Scientist: The target is Pirin from Actinomycetes: MTAPHAVADASPGEILLEEFMAPLGLSQNALGRALRVPPRRINEIVHGNRSITPDTALRLARYFGTSAQFWLGIQQNYDLATSQRALGELLDDISPHPGIAA

The starting minibinder is: SLPEFKMRLFRLKVKVLVIYFQGGPVGEAERQMDELIEELKKFKDEVEDPDEKEKAQKLIDDAKHLHEVLEEKREEMERAARRTGNFAALR

Co-folded model of the target and the binder:
């Protein structure tokens, strides 16, 4: 089981591998077959080289009994955190629209 | 019954992860976690096979760790409720 801080910072691939596949004894090849996708897609997601798309999220939801929104939400949170770190203070150079900010 | 307990823990883990990332009924999940832990302790005490006892203890340890994740989320929700005054979110 992942420590509380690790869950908050976990990538979608880490969640898939450590919290779903490992406890269920599922290999990447087995999951690829179950989802009817090439195993390379699973490998890339697990290693952080491919995002969970709506197509993949729907397949994961069907197989594991979650919502697709669960998988997409984890991916979205991770992408936002990653982009925020990459952007740093660059967002400060963008002024809010005067009519919306007011 | 070990396979059944493993699947119950897995399903409860999924519920906890959903609550952690999307919110949800923390109290219900805590009650279900407490029930699972108590049932696992009884099962461990009743089985004679040392290997089954060890596996049951592993599940107990895993469930306790999951409970800590849920408690952290509950504390976060309580802090948020105090800031906004929205105590309904704690139910």
């Amino acid at each position: 089981m992942t420590a509380p801080h690790a869950v908050a910072d976990a990538s979608p691939g880490e969640i898939l591998l450590e919290e779903f596949m490992a406890p269920l004894g599922l290999s990447q090849n087995a999951l690829g077959r179950a989802l009817r996708v090439p195993p390379r897609r699973i490998n890339e997601i697990v290693h952080g080289n491919r995002s969970i798309t709506p197509d993949t999220a729907l397949r994961l939801a069907r197989y594991f009994g979650t919502s697709a929104q669960f998988w997409l939400g984890i991916q979205q949170n991770y992408d936002l955190a990653t982009s925020q770190r990459a952007l740093g203070e660059l967002l400060d150079d963008i002024s809010p629209h005067p009519g919306i900010a007011a | 019954s070990l396979p059944e307990f493993k699947m119950r823990l897995f399903r409860l883990k999924v519920k906890v992860l959903v609550i952690y990332f999307q919110g949800g009924p923390v109290g219900e999940a805590e009650r279900q976690m407490d029930e699972l832990i108590e049932e696992l302790k009884k099962f461990k005490d009743e089985v004679e096979d040392p290997d089954e006892k060890e596996k049951a203890q592993k599940l107990i340890d895993d469930a306790k760790h999951l409970h800590e994740v849920l408690e952290e989320k509950r504390e976060e929700m309580e802090r948020a409720a105090r800031r906004t005054g929205n105590f309904a979110a704690l139910r």

Colleague: Every structure here is computer-generated, and every effect on binding is predicted from those structures rather than measured.

Scientist: What does Q22E do in the binder's first helix?

Colleague: It ranks about the same, so the starting design remains the incumbent. Glutamine hydrogen-bonds to the backbone of target Q69, whereas glutamate bonds to target S67 and the F70 backbone. Both rest against F70, so this looks like an even trade.

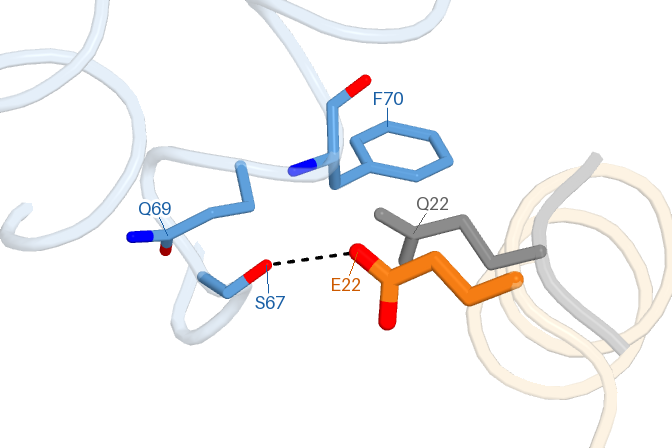
Q22E beside target S67, Q69 and F70, with the old side chain gray, the new one orange and target residues blue. Each close-up shows one of several predicted models, with close polar atoms joined by dashes; the text counts only contacts that most of the models share.

Scientist: And K13G, in the same helix?

Colleague: Predicted affinity is far lower, and the variant is dropped. The lysine forms a salt bridge with target E19 and hydrogen-bonds to its backbone. With glycine, the binder has no reliable placement, plausibly because E19 loses its charged partner.

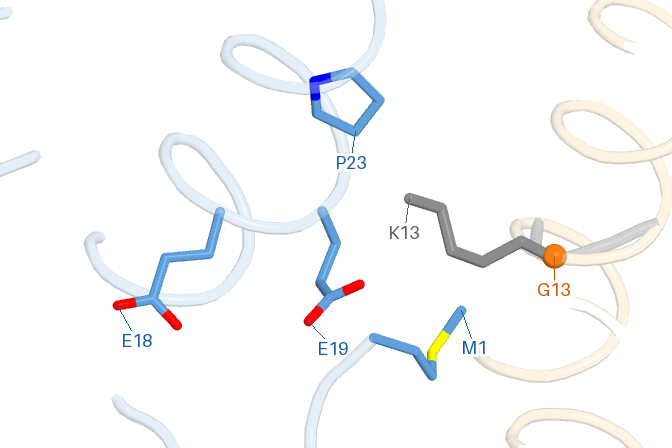
K13G laid onto the earlier pose, near target E18, E19 and P23.

Scientist: Suppose K13G and Q22E come together with D62R, in the third helix.

Colleague: That ranks better, and all three mutations enter the incumbent. Binder D62 only grazes target M1, but arginine lies against target P23 and forms a salt bridge with E19. Binder G13 and E22 make little contact, while F21 gains target I15. Arginine probably takes over the lost lysine's role, though D62R is not tested alone.

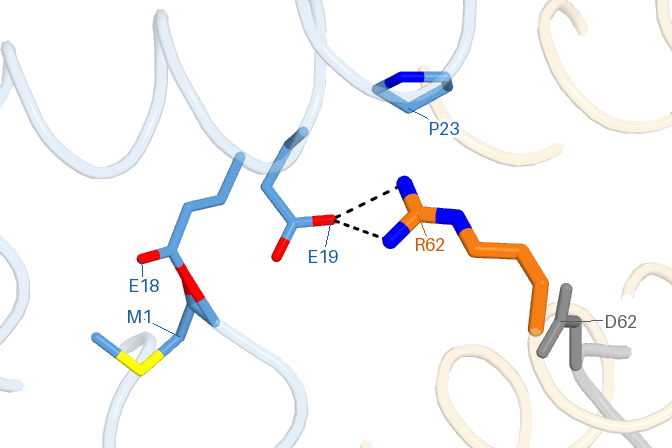
D62R with target M1, E19 and P23.

Scientist: What about L17V and F21L in the first helix, with H65R in the third?

Colleague: The variant ranks far worse and is discarded. In the incumbent, L17 covers target E19, F20 and F70, F21 meets target V7, I15 and I74, and H65 hardly reaches target E19. Smaller side chains may underfill this largely hydrophobic surface, but no dependable pose emerges and the three effects cannot be separated.

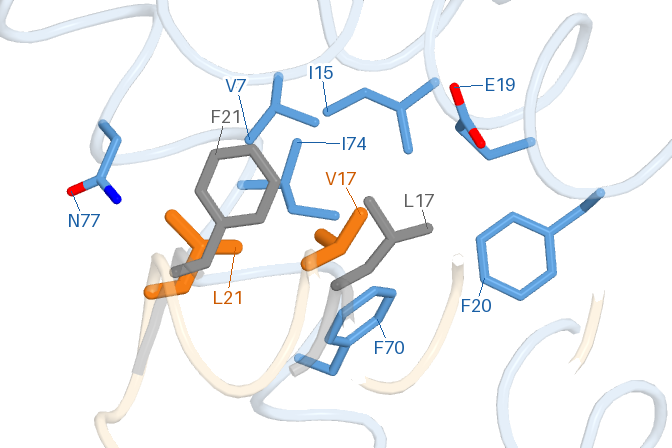
F21L and L17V among target V7, I15, F20, F70 and I74.

Scientist: How does Y20F in the first helix fare alongside R62H and H65V?

Colleague: Predicted affinity is essentially unchanged, so the incumbent stays. Binder F20 keeps the tyrosine's contacts with target V7 and A8. H62 offers target E19 a hydrogen bond in place of the salt bridge, and V65 meets target M1. Gains elsewhere, including binder F10 against target P23, may offset the losses.

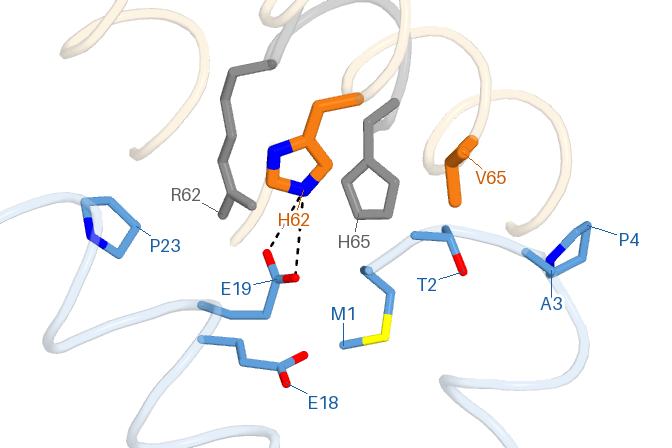
R62H and H65V near target M1, E19 and P23.

Scientist: And R62D with H67K in the third helix and N86R in a loop?

Colleague: This ranks far worse and is not kept. Binder H67 and N86 have no stable target contacts to lose, and the variant cannot be placed with confidence. I suspect the charge reversal: with binder K13 already gone, R62D replaces target E19's positive partner with a like charge.

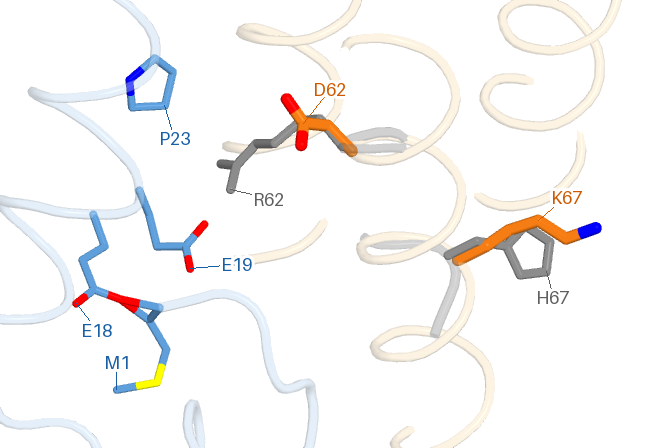
R62D and H67K laid onto the earlier pose, with target E18, E19 and P23.

Scientist: What happens with Q32E, in the second helix?

Colleague: The ranking hardly moves, and the incumbent keeps Q32. Neither side chain consistently reaches the target, which may be why the added charge matters little.

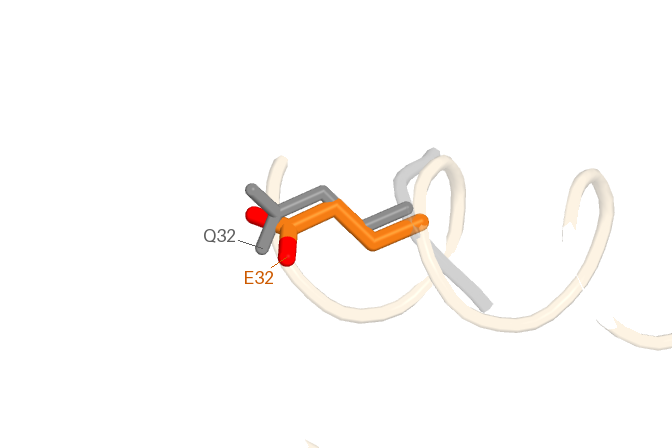
Q32E, with no target residue close enough to draw.

Scientist: What about V14A and F21V in the first helix?

Colleague: Predicted affinity is lower, so neither is retained. Binder A14 still touches target F20, but V21 meets target F70 and G73 instead of V7, I15 and I74. Binder Y20 also loses target A8. Valine probably lacks the ring's reach, although the smaller residue at 14 could contribute.

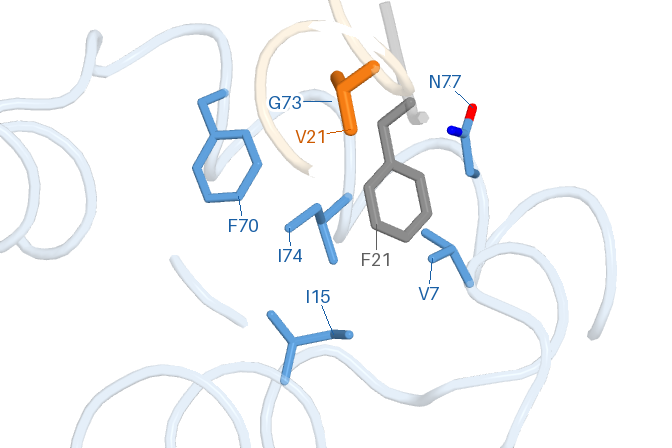
F21V among target V7, I15, F70, G73 and I74.

Scientist: And L17E with its helix neighbor V18K?

Colleague: That pair ranks far worse and is dropped. Binder L17 and V18 both lie against target F70, with L17 also meeting target F20 and E19. The variant has no trustworthy pose. Burying charges against aromatic rings is likely costly, and the new glutamate may also repel target E19.

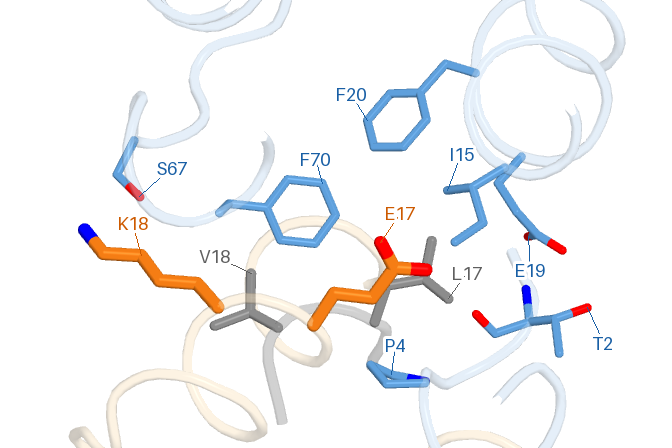
L17E and V18K near target E19, F20 and F70.

Scientist: What does R62Y do alone?

Colleague: It ranks worse, so arginine stays. Tyrosine still touches target P23 and hydrogen-bonds to E19, but cannot form the salt bridge. That suggests the charge helps. The earlier histidine variant ties without that bridge, but it carries other mutations that may compensate.

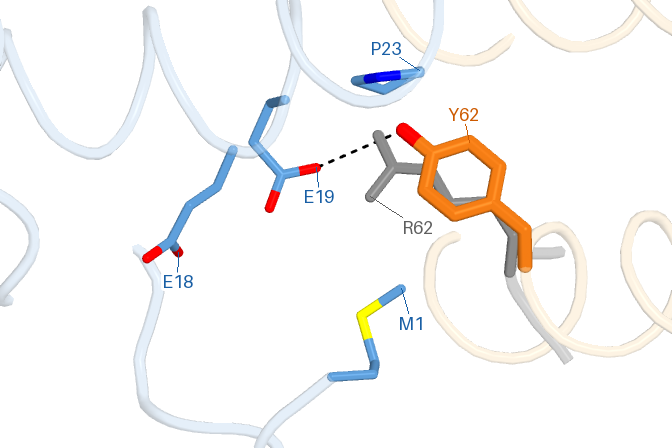
R62Y beside target E19 and P23.

Scientist: How about V26S in a loop and T84S in the third helix?

Colleague: Predicted affinity is far higher, making this the incumbent. Binder position 26 has no lasting contact before or after, and S84 gains only a glancing one with target I100. The pose shifts, however. Binder F10 gains target P23, and F21 gains target F70 and N77, while binder L17 loses target F20, and binder Y20 and F21 leave target V7. The local contacts don't explain so large a gain, and neither mutation can take sole credit.

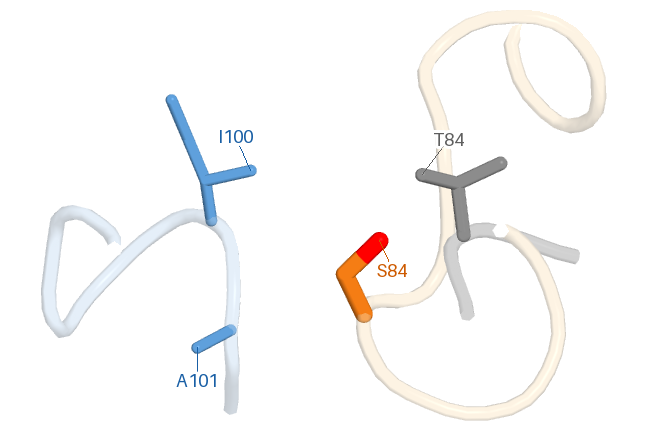
T84S near target I100 and A101, with the old binder laid onto the new pose.

Scientist: From there, what about R62I with the loop mutation G85Y?

Colleague: It ranks worse, leaving the incumbent in place. In the shifted pose, binder R62 lies along target M1, P4 and V7, hydrogen-bonds to the T2 backbone and still pairs with E19. Isoleucine preserves the packing but loses both polar interactions, a likely cause. Binder Y85 makes no regular contact, though it could act indirectly.

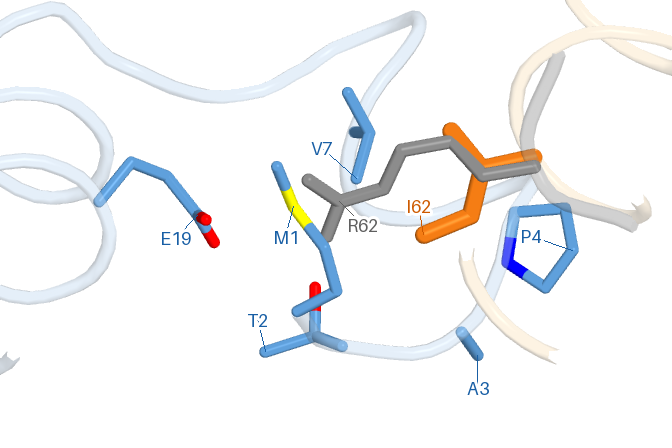
R62I with target M1, T2, P4, V7 and E19.

Scientist: And H65E plus L66Y, in the third helix?

Colleague: Together they lower predicted affinity and are set aside. Binder H65 rests on target H5, a contact glutamate loses. Binder L66 covers target V7 and A8, whereas tyrosine keeps only V7. Binder Y20 and R62 also lose packing, so the larger ring may disturb its neighbors.

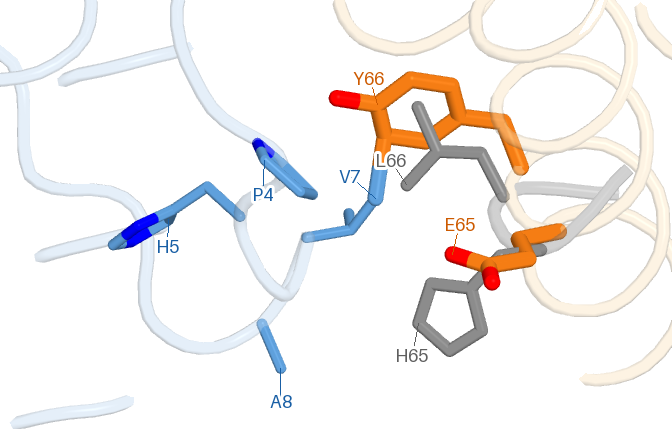
L66Y and H65E beside target P4, H5, V7 and A8.

Scientist: What does G23V do in the first helix?

Colleague: It ranks better and joins the incumbent. Neither residue holds a contact with the target, so the interface offers no direct explanation. Replacing a flexible glycine might steady the helix that carries binder F21 and E22, but that is conjecture.

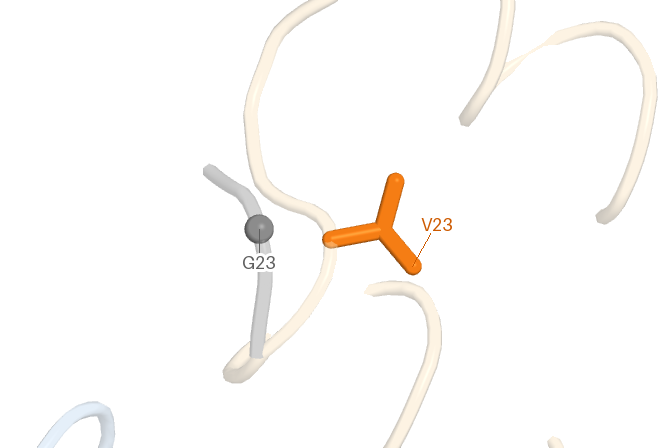
G23V, with no target residue within drawing distance.

Scientist: How do L59S and R62M fare in the third helix?

Colleague: They rank worse and are not carried forward. Binder position 59 just brushes target M1 either way. Methionine keeps target P4 and V7 but gives up M1, the T2 backbone bond and the E19 salt bridge. As with isoleucine, hydrophobic contact seems an incomplete substitute, though L59S may share the cost.

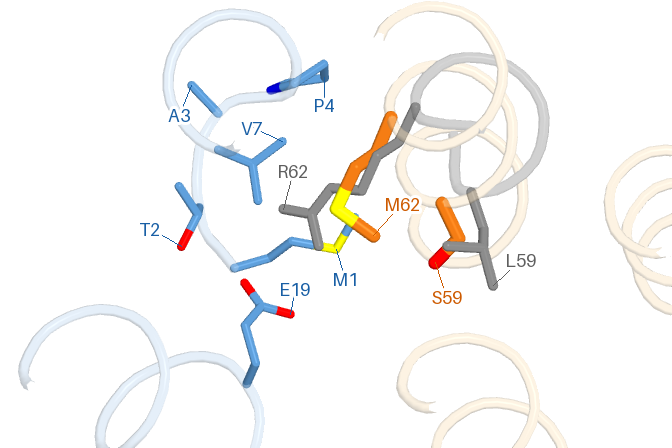
R62M and L59S near target M1, T2, P4, V7 and E19.

Scientist: What if R62Y is paired with V18A?

Colleague: Predicted affinity is far lower, and the incumbent stands. Binder Y62 retains only target P4 and V7, without arginine's polar links. Binder A18 still touches target F70, but F21 loses that ring, and Y20 loses its bond to the target A8 backbone. Weakening two regions at once may explain the size of the drop.

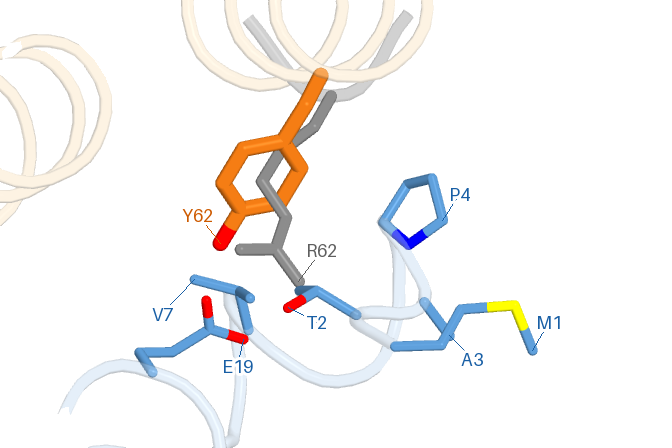
R62Y with target T2, P4, V7 and E19.

Scientist: And H67K by itself?

Colleague: It comes out about level and is not adopted. Neither residue engages the target steadily, although binder H65 loses target P4. This suggests H67K is not behind the earlier drop with R62D and N86R, though the incumbent has changed since.

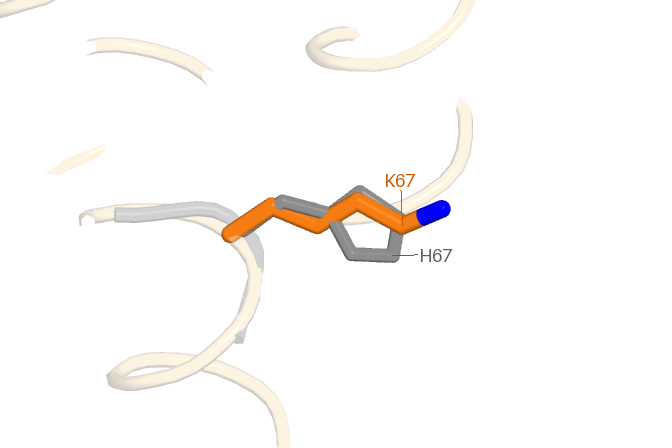
H67K, with no target residue near enough to show.

Scientist: What about Y20F alone?

Colleague: There is no appreciable change in rank, so tyrosine stays. Phenylalanine keeps the packing against target A8 and loses the hydrogen bond to its backbone, so the hydroxyl appears dispensable.

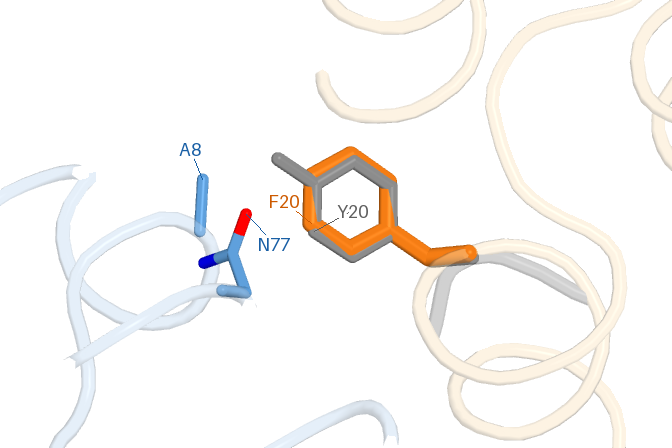
Y20F beside target A8 and N77.

Scientist: Which design is best overall?

Colleague: The incumbent carrying K13G, Q22E, G23V, V26S, D62R and T84S ranks far better than the start and has a confidently predicted interface. Its sequence is: SLPEFKMRLFRLGVKVLVIYFEVGPSGEAERQMDELIEELKKFKDEVEDPDEKEKAQKLIDRAKHLHEVLEEKREEMERAARRSGNFAALR

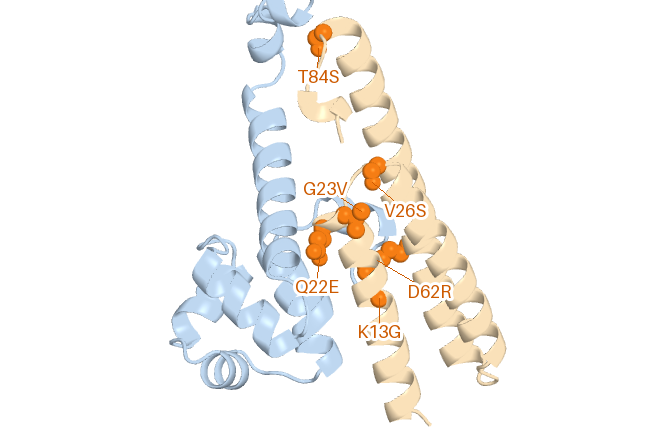
The whole final complex, with the target pale blue, the binder pale orange and side chains that differ from the start as orange spheres.

Scientist: What does this target want from a binder?

Colleague: The predictions favor a hydrophobic face on the first helix. Binder F10 and V14 cover target F20, L17 and V18 meet target F70, and a large ring at 21 spans target I15, F70 and I74. Binder position 20 accepts tyrosine or phenylalanine, and 22 accepts glutamine or glutamate.

They also favor a positive partner for target E19, supplied first by binder K13 and later by R62, which also bonds to the target T2 backbone. Binder H65 and L66 add packing on the target's N-terminal helix. Binder V23 and the S26 and S84 pair are favored for reasons the contacts leave unclear.

The changes to avoid, judging mostly from combined mutations, are leaving target E19 unpartnered, placing an acidic or purely hydrophobic residue at binder 62 once K13 is gone, and shrinking or charging the binder's hydrophobic face.